Student: An arginine on a helix of the target, uracil phosphoribosyltransferase from Caulobacter sp., meets both an aromatic ring and an acidic side chain of a 76-residue minibinder. How are mutations in this binder judged?

The target sequence is: MQGVTIVDHPLVRHKLTRMRDKQTSTKTFRALMRETATLLCYEVTRALPTHTVEIETPVGPTKAEEISGKKMVFAPILRAGLGMAEGMLDLVPSARVAHIGLFRDPVSLEAVEYYYKTPDDIADRLVIVVDPMLATGHTAVAAIARLKRSGVTDLRFVCLVASVQGVETLRAAHPDVPIWTAAVDAELNDHGYIVPGLGDAGDRTFGTR

The starting binder is: GEVEFVFPLEEAILFLKLLLYSATPKDRKKYEKWLKLSQENIDSDMEIKAFFDFKDFKGNNVRFELRKATDKKRRK

Co-folded model of the target and the binder:
Amino acid sequence: MQGVTIVDHPLVRHKLTRMRDKQTSTKTFRALMRETATLLCYEVTRALPTHTVEIETPVGPTKAEEISGKKMVFAPILRAGLGMAEGMLDLVPSARVAHIGLFRDPVSLEAVEYYYKTPDDIADRLVIVVDPMLATGHTAVAAIARLKRSGVTDLRFVCLVASVQGVETLRAAHPDVPIWTAAVDAELNDHGYIVPGLGDAGDRTFGTR
Amino acid sequence: GEVEFVFPLEEAILFLKLLLYSATPKDRKKYEKWLKLSQENIDSDMEIKAFFDFKDFKGNNVRFELRKATDKKRRK
Repeated sequence: MQGVTIVDHPLVRHKLTRMRDKQTSTKTFRALMRETATLLCYEVTRALPTHTVEIETPVGPTKAEEISGKKMVFAPILRAGLGMAEGMLDLVPSARVAHIGLFRDPVSLEAVEYYYKTPDDIADRLVIVVDPMLATGHTAVAAIARLKRSGVTDLRFVCLVASVQGVETLRAAHPDVPIWTAAVDAELNDHGYIVPGLGDAGDRTFGTR
Repeated sequence: GEVEFVFPLEEAILFLKLLLYSATPKDRKKYEKWLKLSQENIDSDMEIKAFFDFKDFKGNNVRFELRKATDKKRRK
């Protein structure tokens, strides 16, 4: 799929399999989400620009590389995105965090914004939007549109599982925003849930039903 | 309008920690207080209720209540 990277690594496949398993405990599921998000973050940041700096090791001077530009921003979509953002911050603790509160209207399936908080200079930064599930795509489309209205131009989207329909919807609305995921599943059910998916990621992370 | 969500304390702790990552000095004291309160009650039957107020055109206002988790809740 154009603009979509399926992170094809045996550790990612293994961890996702355990997350899909209905018998996986809440504690284990949250740990797996955190770990998988770290691995996805590693892949999403592969092409970050760097620049040369001069440093001194305990043995002597050398030239080395540091990431260029302003600190990146992780933008979890509330509530389920929080568990992924936790894992990404493990890898990039210097990152900033934006918060996007959206819920899906159960009738129209349209996204409704109830919270939006960002760093003041977010327009100048790389923003990685995070949500475990890209199902119908409506919440992701709305979140990205909102960030674009704040002036953000360098946007990426990361999820654990996407549907084919969700990918198509997001790509059609925002062809400039590349997607990273651990898997793409073929179908949504009649209620807009990914099949086979992994259930409700928020409920599985926190033990809510 | 105002939107309300009920957070299990582990979810609330995670949310508050992430709010602190970019909190202004004004908001930091509030989030630290609620984080501490949530951590202190982690082994209890308590939960956090969060209120998001759309009247703030910044979309930035959230307030919290600690409450007893006495009802079964269905997924939203």

Tutor: Every structure and every effect of a mutation is inferred from computational prediction, and none is measured. Each design is made from the best so far, the incumbent, and compared with it. That arginine is target R79, and its partners are binder F7 and E11.

Student: What comes of F5I in the binder's first strand, with D27E in its second helix?

Tutor: The pair is computed to be favorable, and this design becomes the incumbent. F5 rests on target Y114, while the branched isoleucine touches both Y114 and R79. The longer E27 keeps the salt bridge that D27 makes with target K117. The added packing may help, but neither mutation is tested alone.

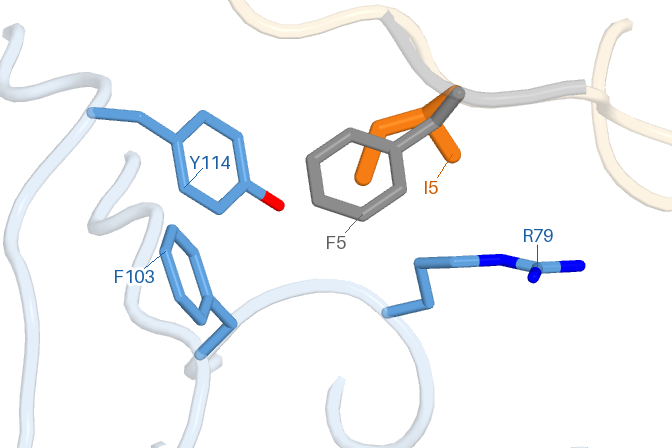
F5I beside target R79, F103 and Y114, with the old side chain gray, the new one orange and target residues blue. The close-ups each come from a single predicted structure, whose polar contacts are dashed; the text counts only contacts that most of the models share.

Student: And E11V with L19Y, both in the first helix?

Tutor: That design is computed to be strongly unfavorable. Valine still lies against target R79 and F206, but cannot form the glutamate's salt bridge to R79. Tyrosine keeps the leucine's contacts with target H99 and Y115 and adds L78. Binder E10 also loses its bridge to target R30, so lost charge pairing is a plausible cause, though the bulkier ring may contribute.

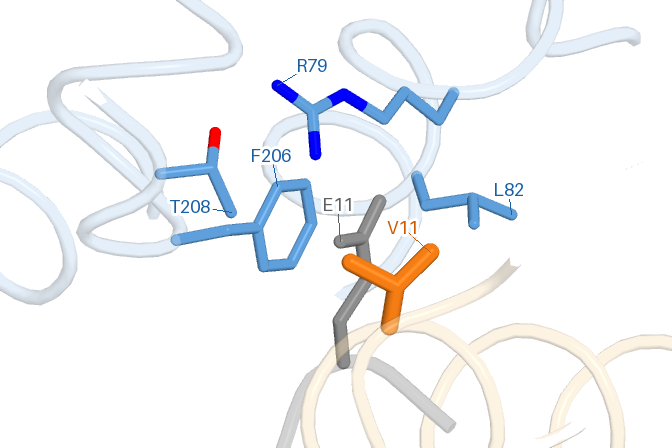
E11V with target R79, L82, F206 and T208.

Student: How about S22V in the first helix and K76Q at the end of the chain?

Tutor: These are computed to be favorable, and both carry forward. Serine only grazes target V97, H99 and K117, whereas valine settles against K117, T118 and P119, and binder L19 gains a backbone hydrogen bond to target H99. Q76 has no lasting contact where K76 has faint ones, so the valine's nonpolar packing seems the likelier contributor.

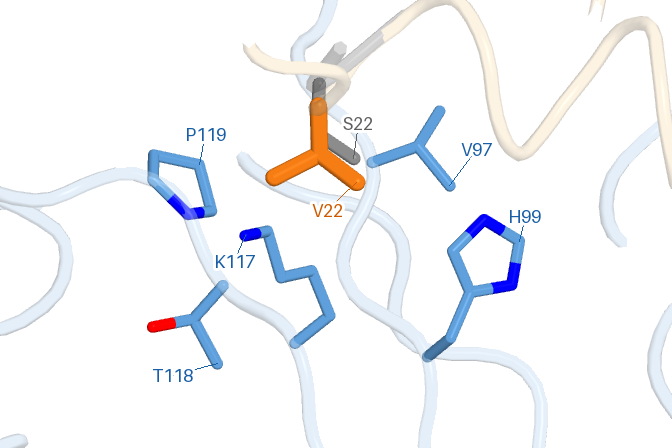
S22V among target V97, H99, K117, T118 and P119.

Student: What about the loop mutations F54P and R75N?

Tutor: They are computed to be neutral, so the incumbent stays. F54 lies against target F103, V112 and Y114, while proline just brushes E113 and Y114. Position 75 has no stable partner either way. New contacts elsewhere, including a backbone hydrogen bond from binder K58 to target K117, may offset losing the ring.

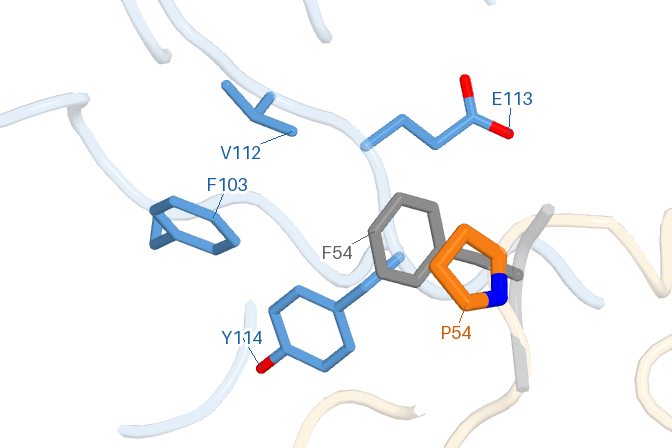
F54P near target F103, V112, E113 and Y114.

Student: How do N60M and R74D, also in loops, fare?

Tutor: The result is computed to be unfavorable. N60 hydrogen-bonds to the backbone of target Y116; methionine instead lies along Y114, Y115 and Y116, and binder F54 and V62 lose their packing on target Y114 and Y115, respectively. The longer side chain may displace its neighbors. D74 also gives up the arginine's faint contact with target R209.

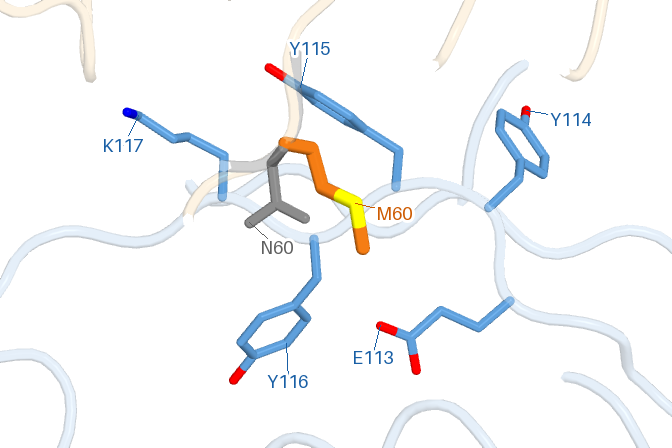
N60M alongside target E113, Y114, Y115, Y116 and K117.

Student: And K72Y with K73H, in the binder's tail?

Tutor: This pair is computed to be unfavorable. Tyrosine reaches target R209, where K72 has no regular partner, and position 73 trades a light touch on R209 for one on G207 and T208. Meanwhile binder F15 and L19 lose interactions with target H99, and binder V22 leaves target T118. The tail's gains may come at the first helix's expense.

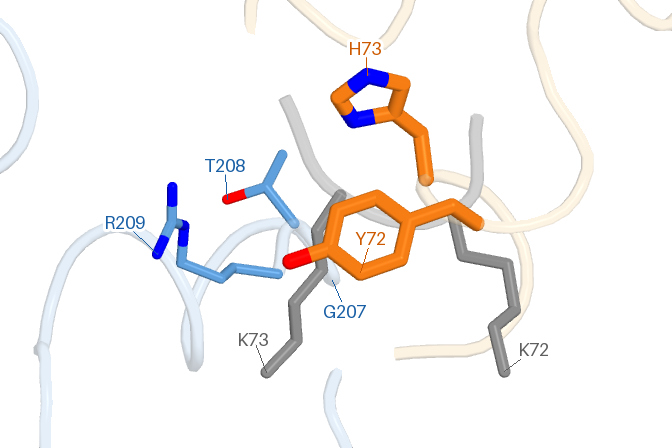
K72Y and K73H near target G207, T208 and R209, with the old binder laid onto the new pose.

Student: What happens when F54P comes with K73S?

Tutor: The design is computed to be neutral and is not kept. Proline again surrenders the ring's packing, and serine, like lysine, only skims target R209. Binder L14 gains contact with target F206 while binder I5 loses target R79, so the gains and losses may cancel.

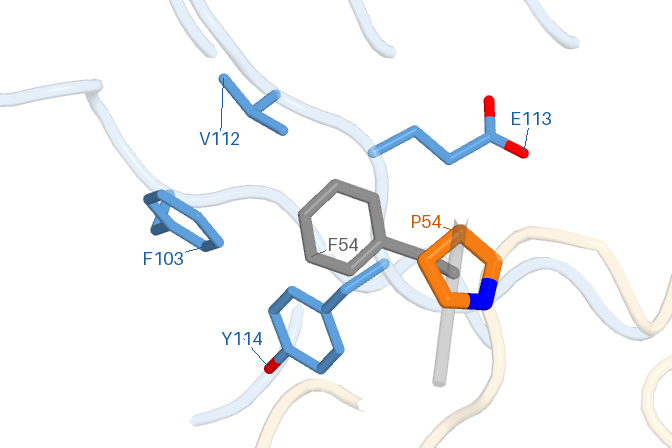
F54P with target F103, V112, E113 and Y114.

Student: Suppose K73S is paired with the loop mutation F57E.

Tutor: That combination is computed to be strongly unfavorable. F57 hardly meets target E113, whereas glutamate contacts Y116 and forms a salt bridge with R146; S73 is left without a stable contact. The binder shifts, pulling its V3 off target F103 and Y114 and its I5 off target R79. The new bridge apparently cannot make up for a disturbed first strand.

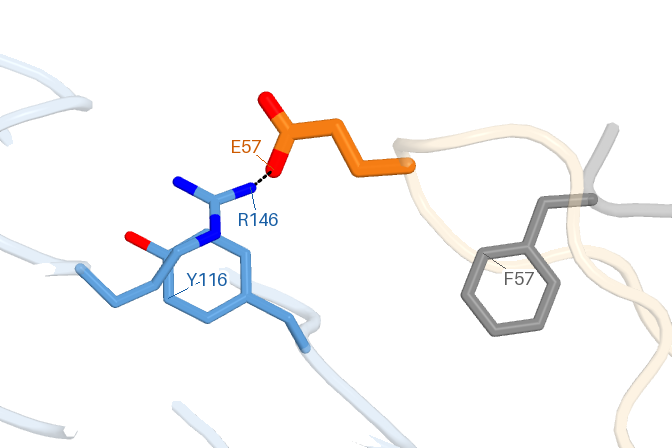
F57E near target Y116 and R146, with the old binder laid onto the new pose.

Student: What of F7D in the first strand, together with N60I?

Tutor: It is computed to be strongly unfavorable, and the binder cannot be placed reliably, so its new contacts are unknown. The mutations remove the ring that lies on target R79 and the amide that bonds to the backbone of target Y116. Either loss could matter, and an acid near an arginine does not guarantee a salt bridge.

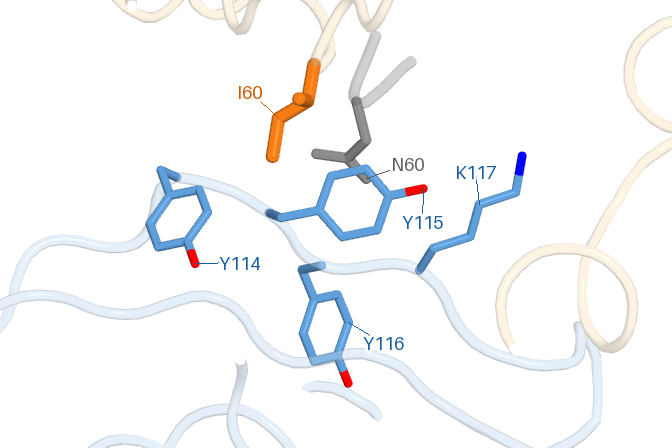
N60I with target Y114, Y115, Y116 and K117.

Student: And F54P with N60S?

Tutor: This design is computed to be slightly favorable and becomes the incumbent. Proline again makes only light contact, and serine exchanges the hydrogen bond to target Y116 for a faint touch on K117. Binder K58 and G59 gain backbone hydrogen bonds to target K117 and Y115. Since the other F54P designs are neutral, the small serine may help this loop settle against the target strand.

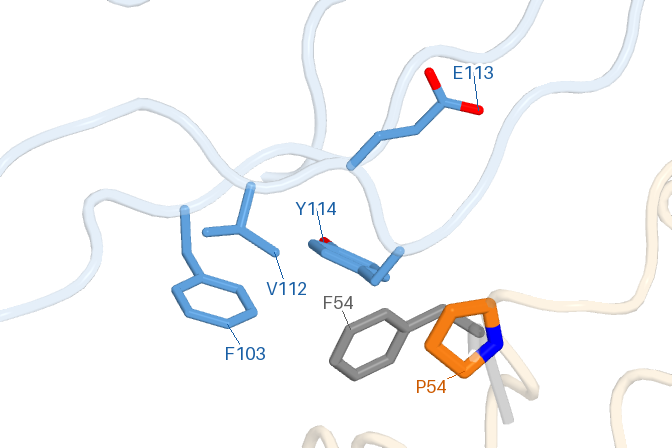
F54P beside target F103, V112, E113 and Y114.

Student: What do I5K in the first strand and Y21R in the first helix do?

Tutor: Together they are computed to be neutral, leaving the incumbent in place. Lysine retains the contacts with target R79 and Y114, and arginine those with L89 and V97, probably through their long hydrocarbon stems. R21 adds hydrogen bonds to the backbone of target P93 and A95. Target R30 switches its salt bridge from binder E10 to E11.

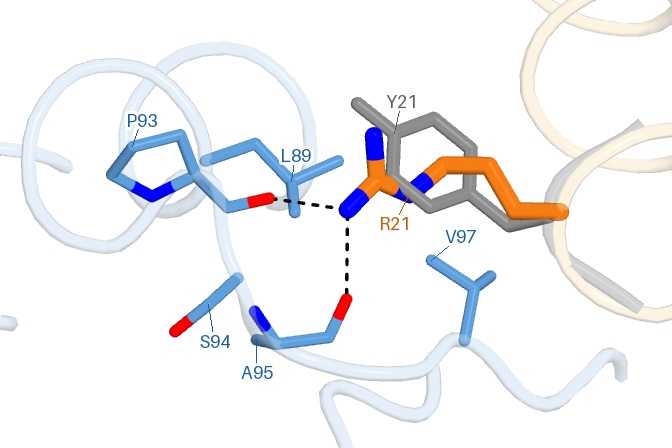
Y21R among target L89, P93, S94, A95 and V97.

Student: How does I5L with V22N compare?

Tutor: It is computed to be neutral too, and is set aside. Leucine meets target R79 and Y114 as isoleucine does. Asparagine keeps the valine's contact with target P119 and replaces its other packing with a hydrogen bond to the T118 backbone. That may help balance the backbone bonds that binder L18 and L19 lose with target H99.

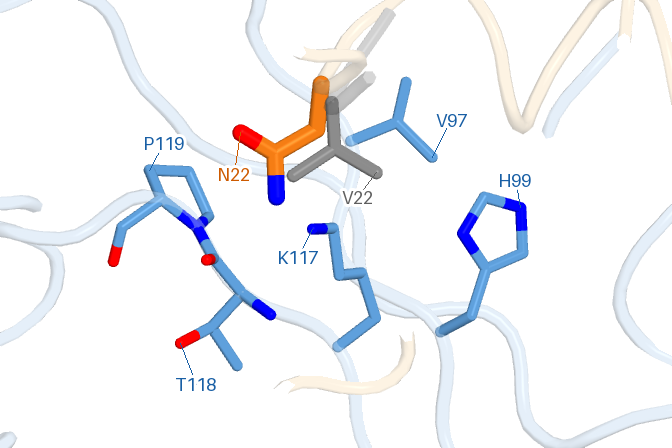
V22N near target V97, H99, K117, T118 and P119.

Student: What about the helix neighbors Y21K and V22D?

Tutor: The computed effect is neutral, so neither carries forward. Lysine keeps target V97, loses L89 and bonds to the backbone of P93 and A95. Aspartate leaves the valine's patch for a salt bridge with target R96 and a hydrogen bond to the V97 backbone. This end of the helix seems able to trade packing for polar contacts.

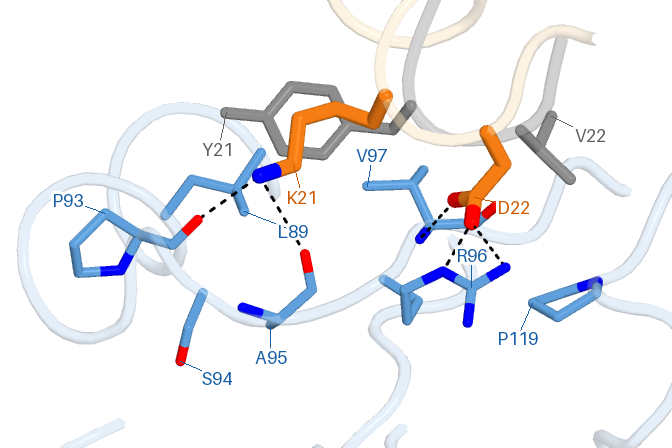
Y21K and V22D with target L89, P93, S94, A95, R96, V97 and P119.

Student: And if V22D comes with L19R?

Tutor: Then the design is computed to be unfavorable. D22 makes the same contacts as in the neutral design, which casts suspicion on R19. Leucine rests against target H99 and Y115; arginine keeps H99 and hydrogen-bonds to Y115, but brings its positive charge close to target K117. Repulsion and poorer nonpolar packing are reasonable explanations.

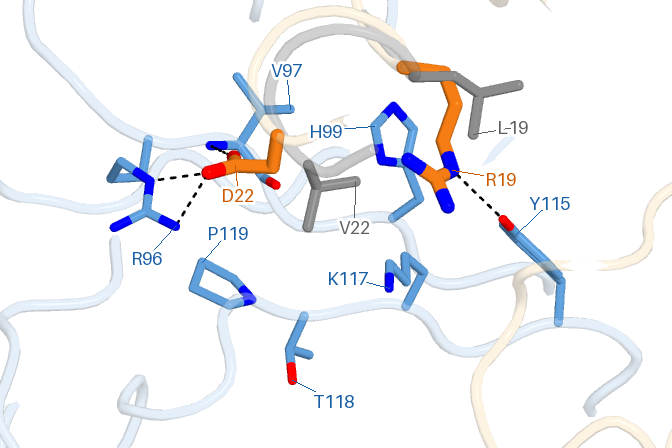
L19R and V22D among target R96, V97, H99, Y115, K117, T118 and P119.

Student: What follows from L19S with the loop mutation G59E?

Tutor: These are computed to be unfavorable. Serine hydrogen-bonds to target H99 but lacks the leucine's packing on H99 and Y115. Glutamate only grazes target K117, and the backbone bonds from binder positions 58 and 59 to target K117 and Y115 disappear. The cost could lie in lost packing, lost glycine flexibility, or both.

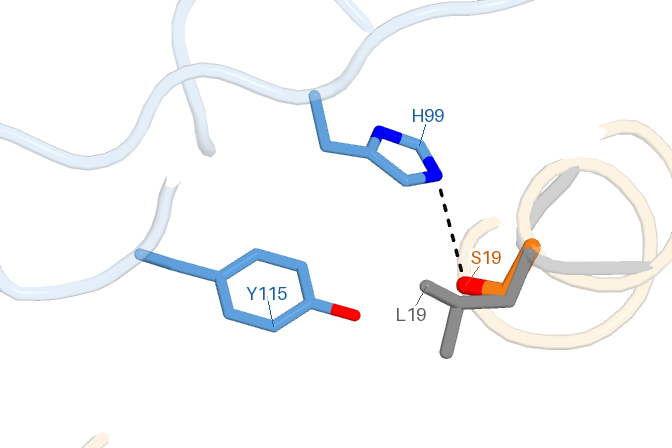
L19S beside target H99 and Y115.

Student: How about E10D and L14K in the first helix?

Tutor: The pair is computed to be unfavorable. Aspartate preserves the bridge to target R30. Lysine keeps the leucine's contacts with target L82 and E86, adding G83 and a salt bridge to E86. However, binder E11 abandons target R79 for R30. That switch, or a charge beside nonpolar L82, may outweigh the new bridge.

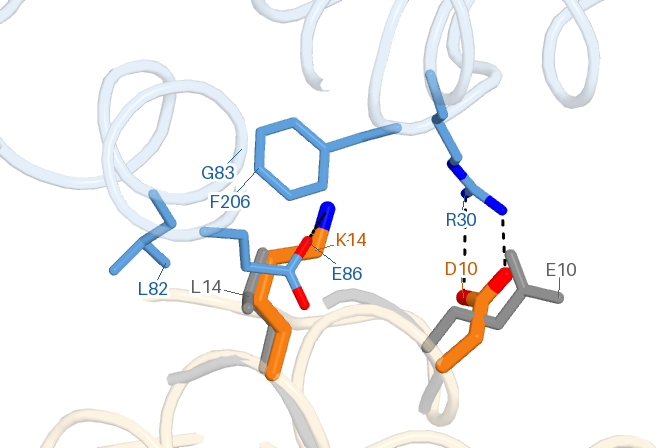
E10D and L14K with target R30, L82, G83, E86 and F206.

Student: Which design is best overall?

Tutor: The one carrying F5I, S22V, D27E, F54P, N60S and K76Q. It is computed to be strongly favorable relative to the start, with a confidently predicted interface.

Its sequence is: GEVEIVFPLEEAILFLKLLLYVATPKERKKYEKWLKLSQENIDSDMEIKAFFDPKDFKGSNVRFELRKATDKKRRQ

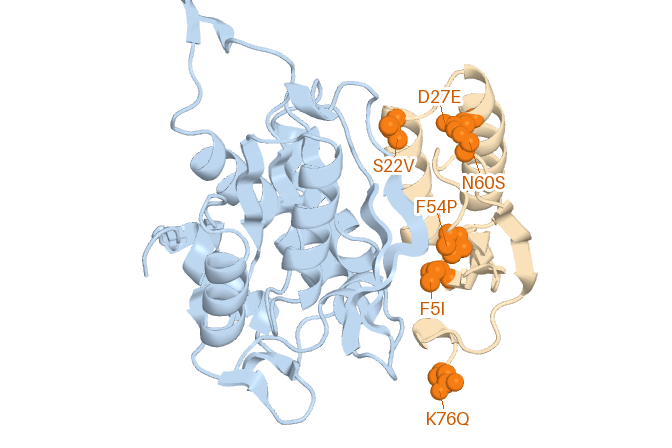
The whole final complex, with the target pale blue, the binder pale orange and side chains that differ from the start as orange spheres.

Student: So what does this target want from a binder?

Tutor: The predictions favor a nonpolar helix face, with binder L14, F15, L18 and L19 covering target L78, L82, L89, H99 and Y115. Beside it, acidic E10 and E11 pair with target R30 and R79, while the binder's E27 pairs with target K117. On the binder's strands, hydrophobic V3, I5, F7 and F52 cover target R79, F103, Y114 and Y115. A loop with small residues at binder positions 59 and 60 appears to suit backbone bonding to the target strand. Binder positions 5, 21 and 22 are more permissive, accepting polar replacements that preserve packing or find hydrogen bonds.

Because the mutations come in pairs, individual blame remains an inference. Still, the predictions favor keeping the binder's F7, F57 and L19, and avoiding a positive charge at 14 or 19, a bulky hydrophobic residue at 60, and new peripheral contacts that disturb the first strand or helix. They also favor leaving binder E11 bridged to target R79.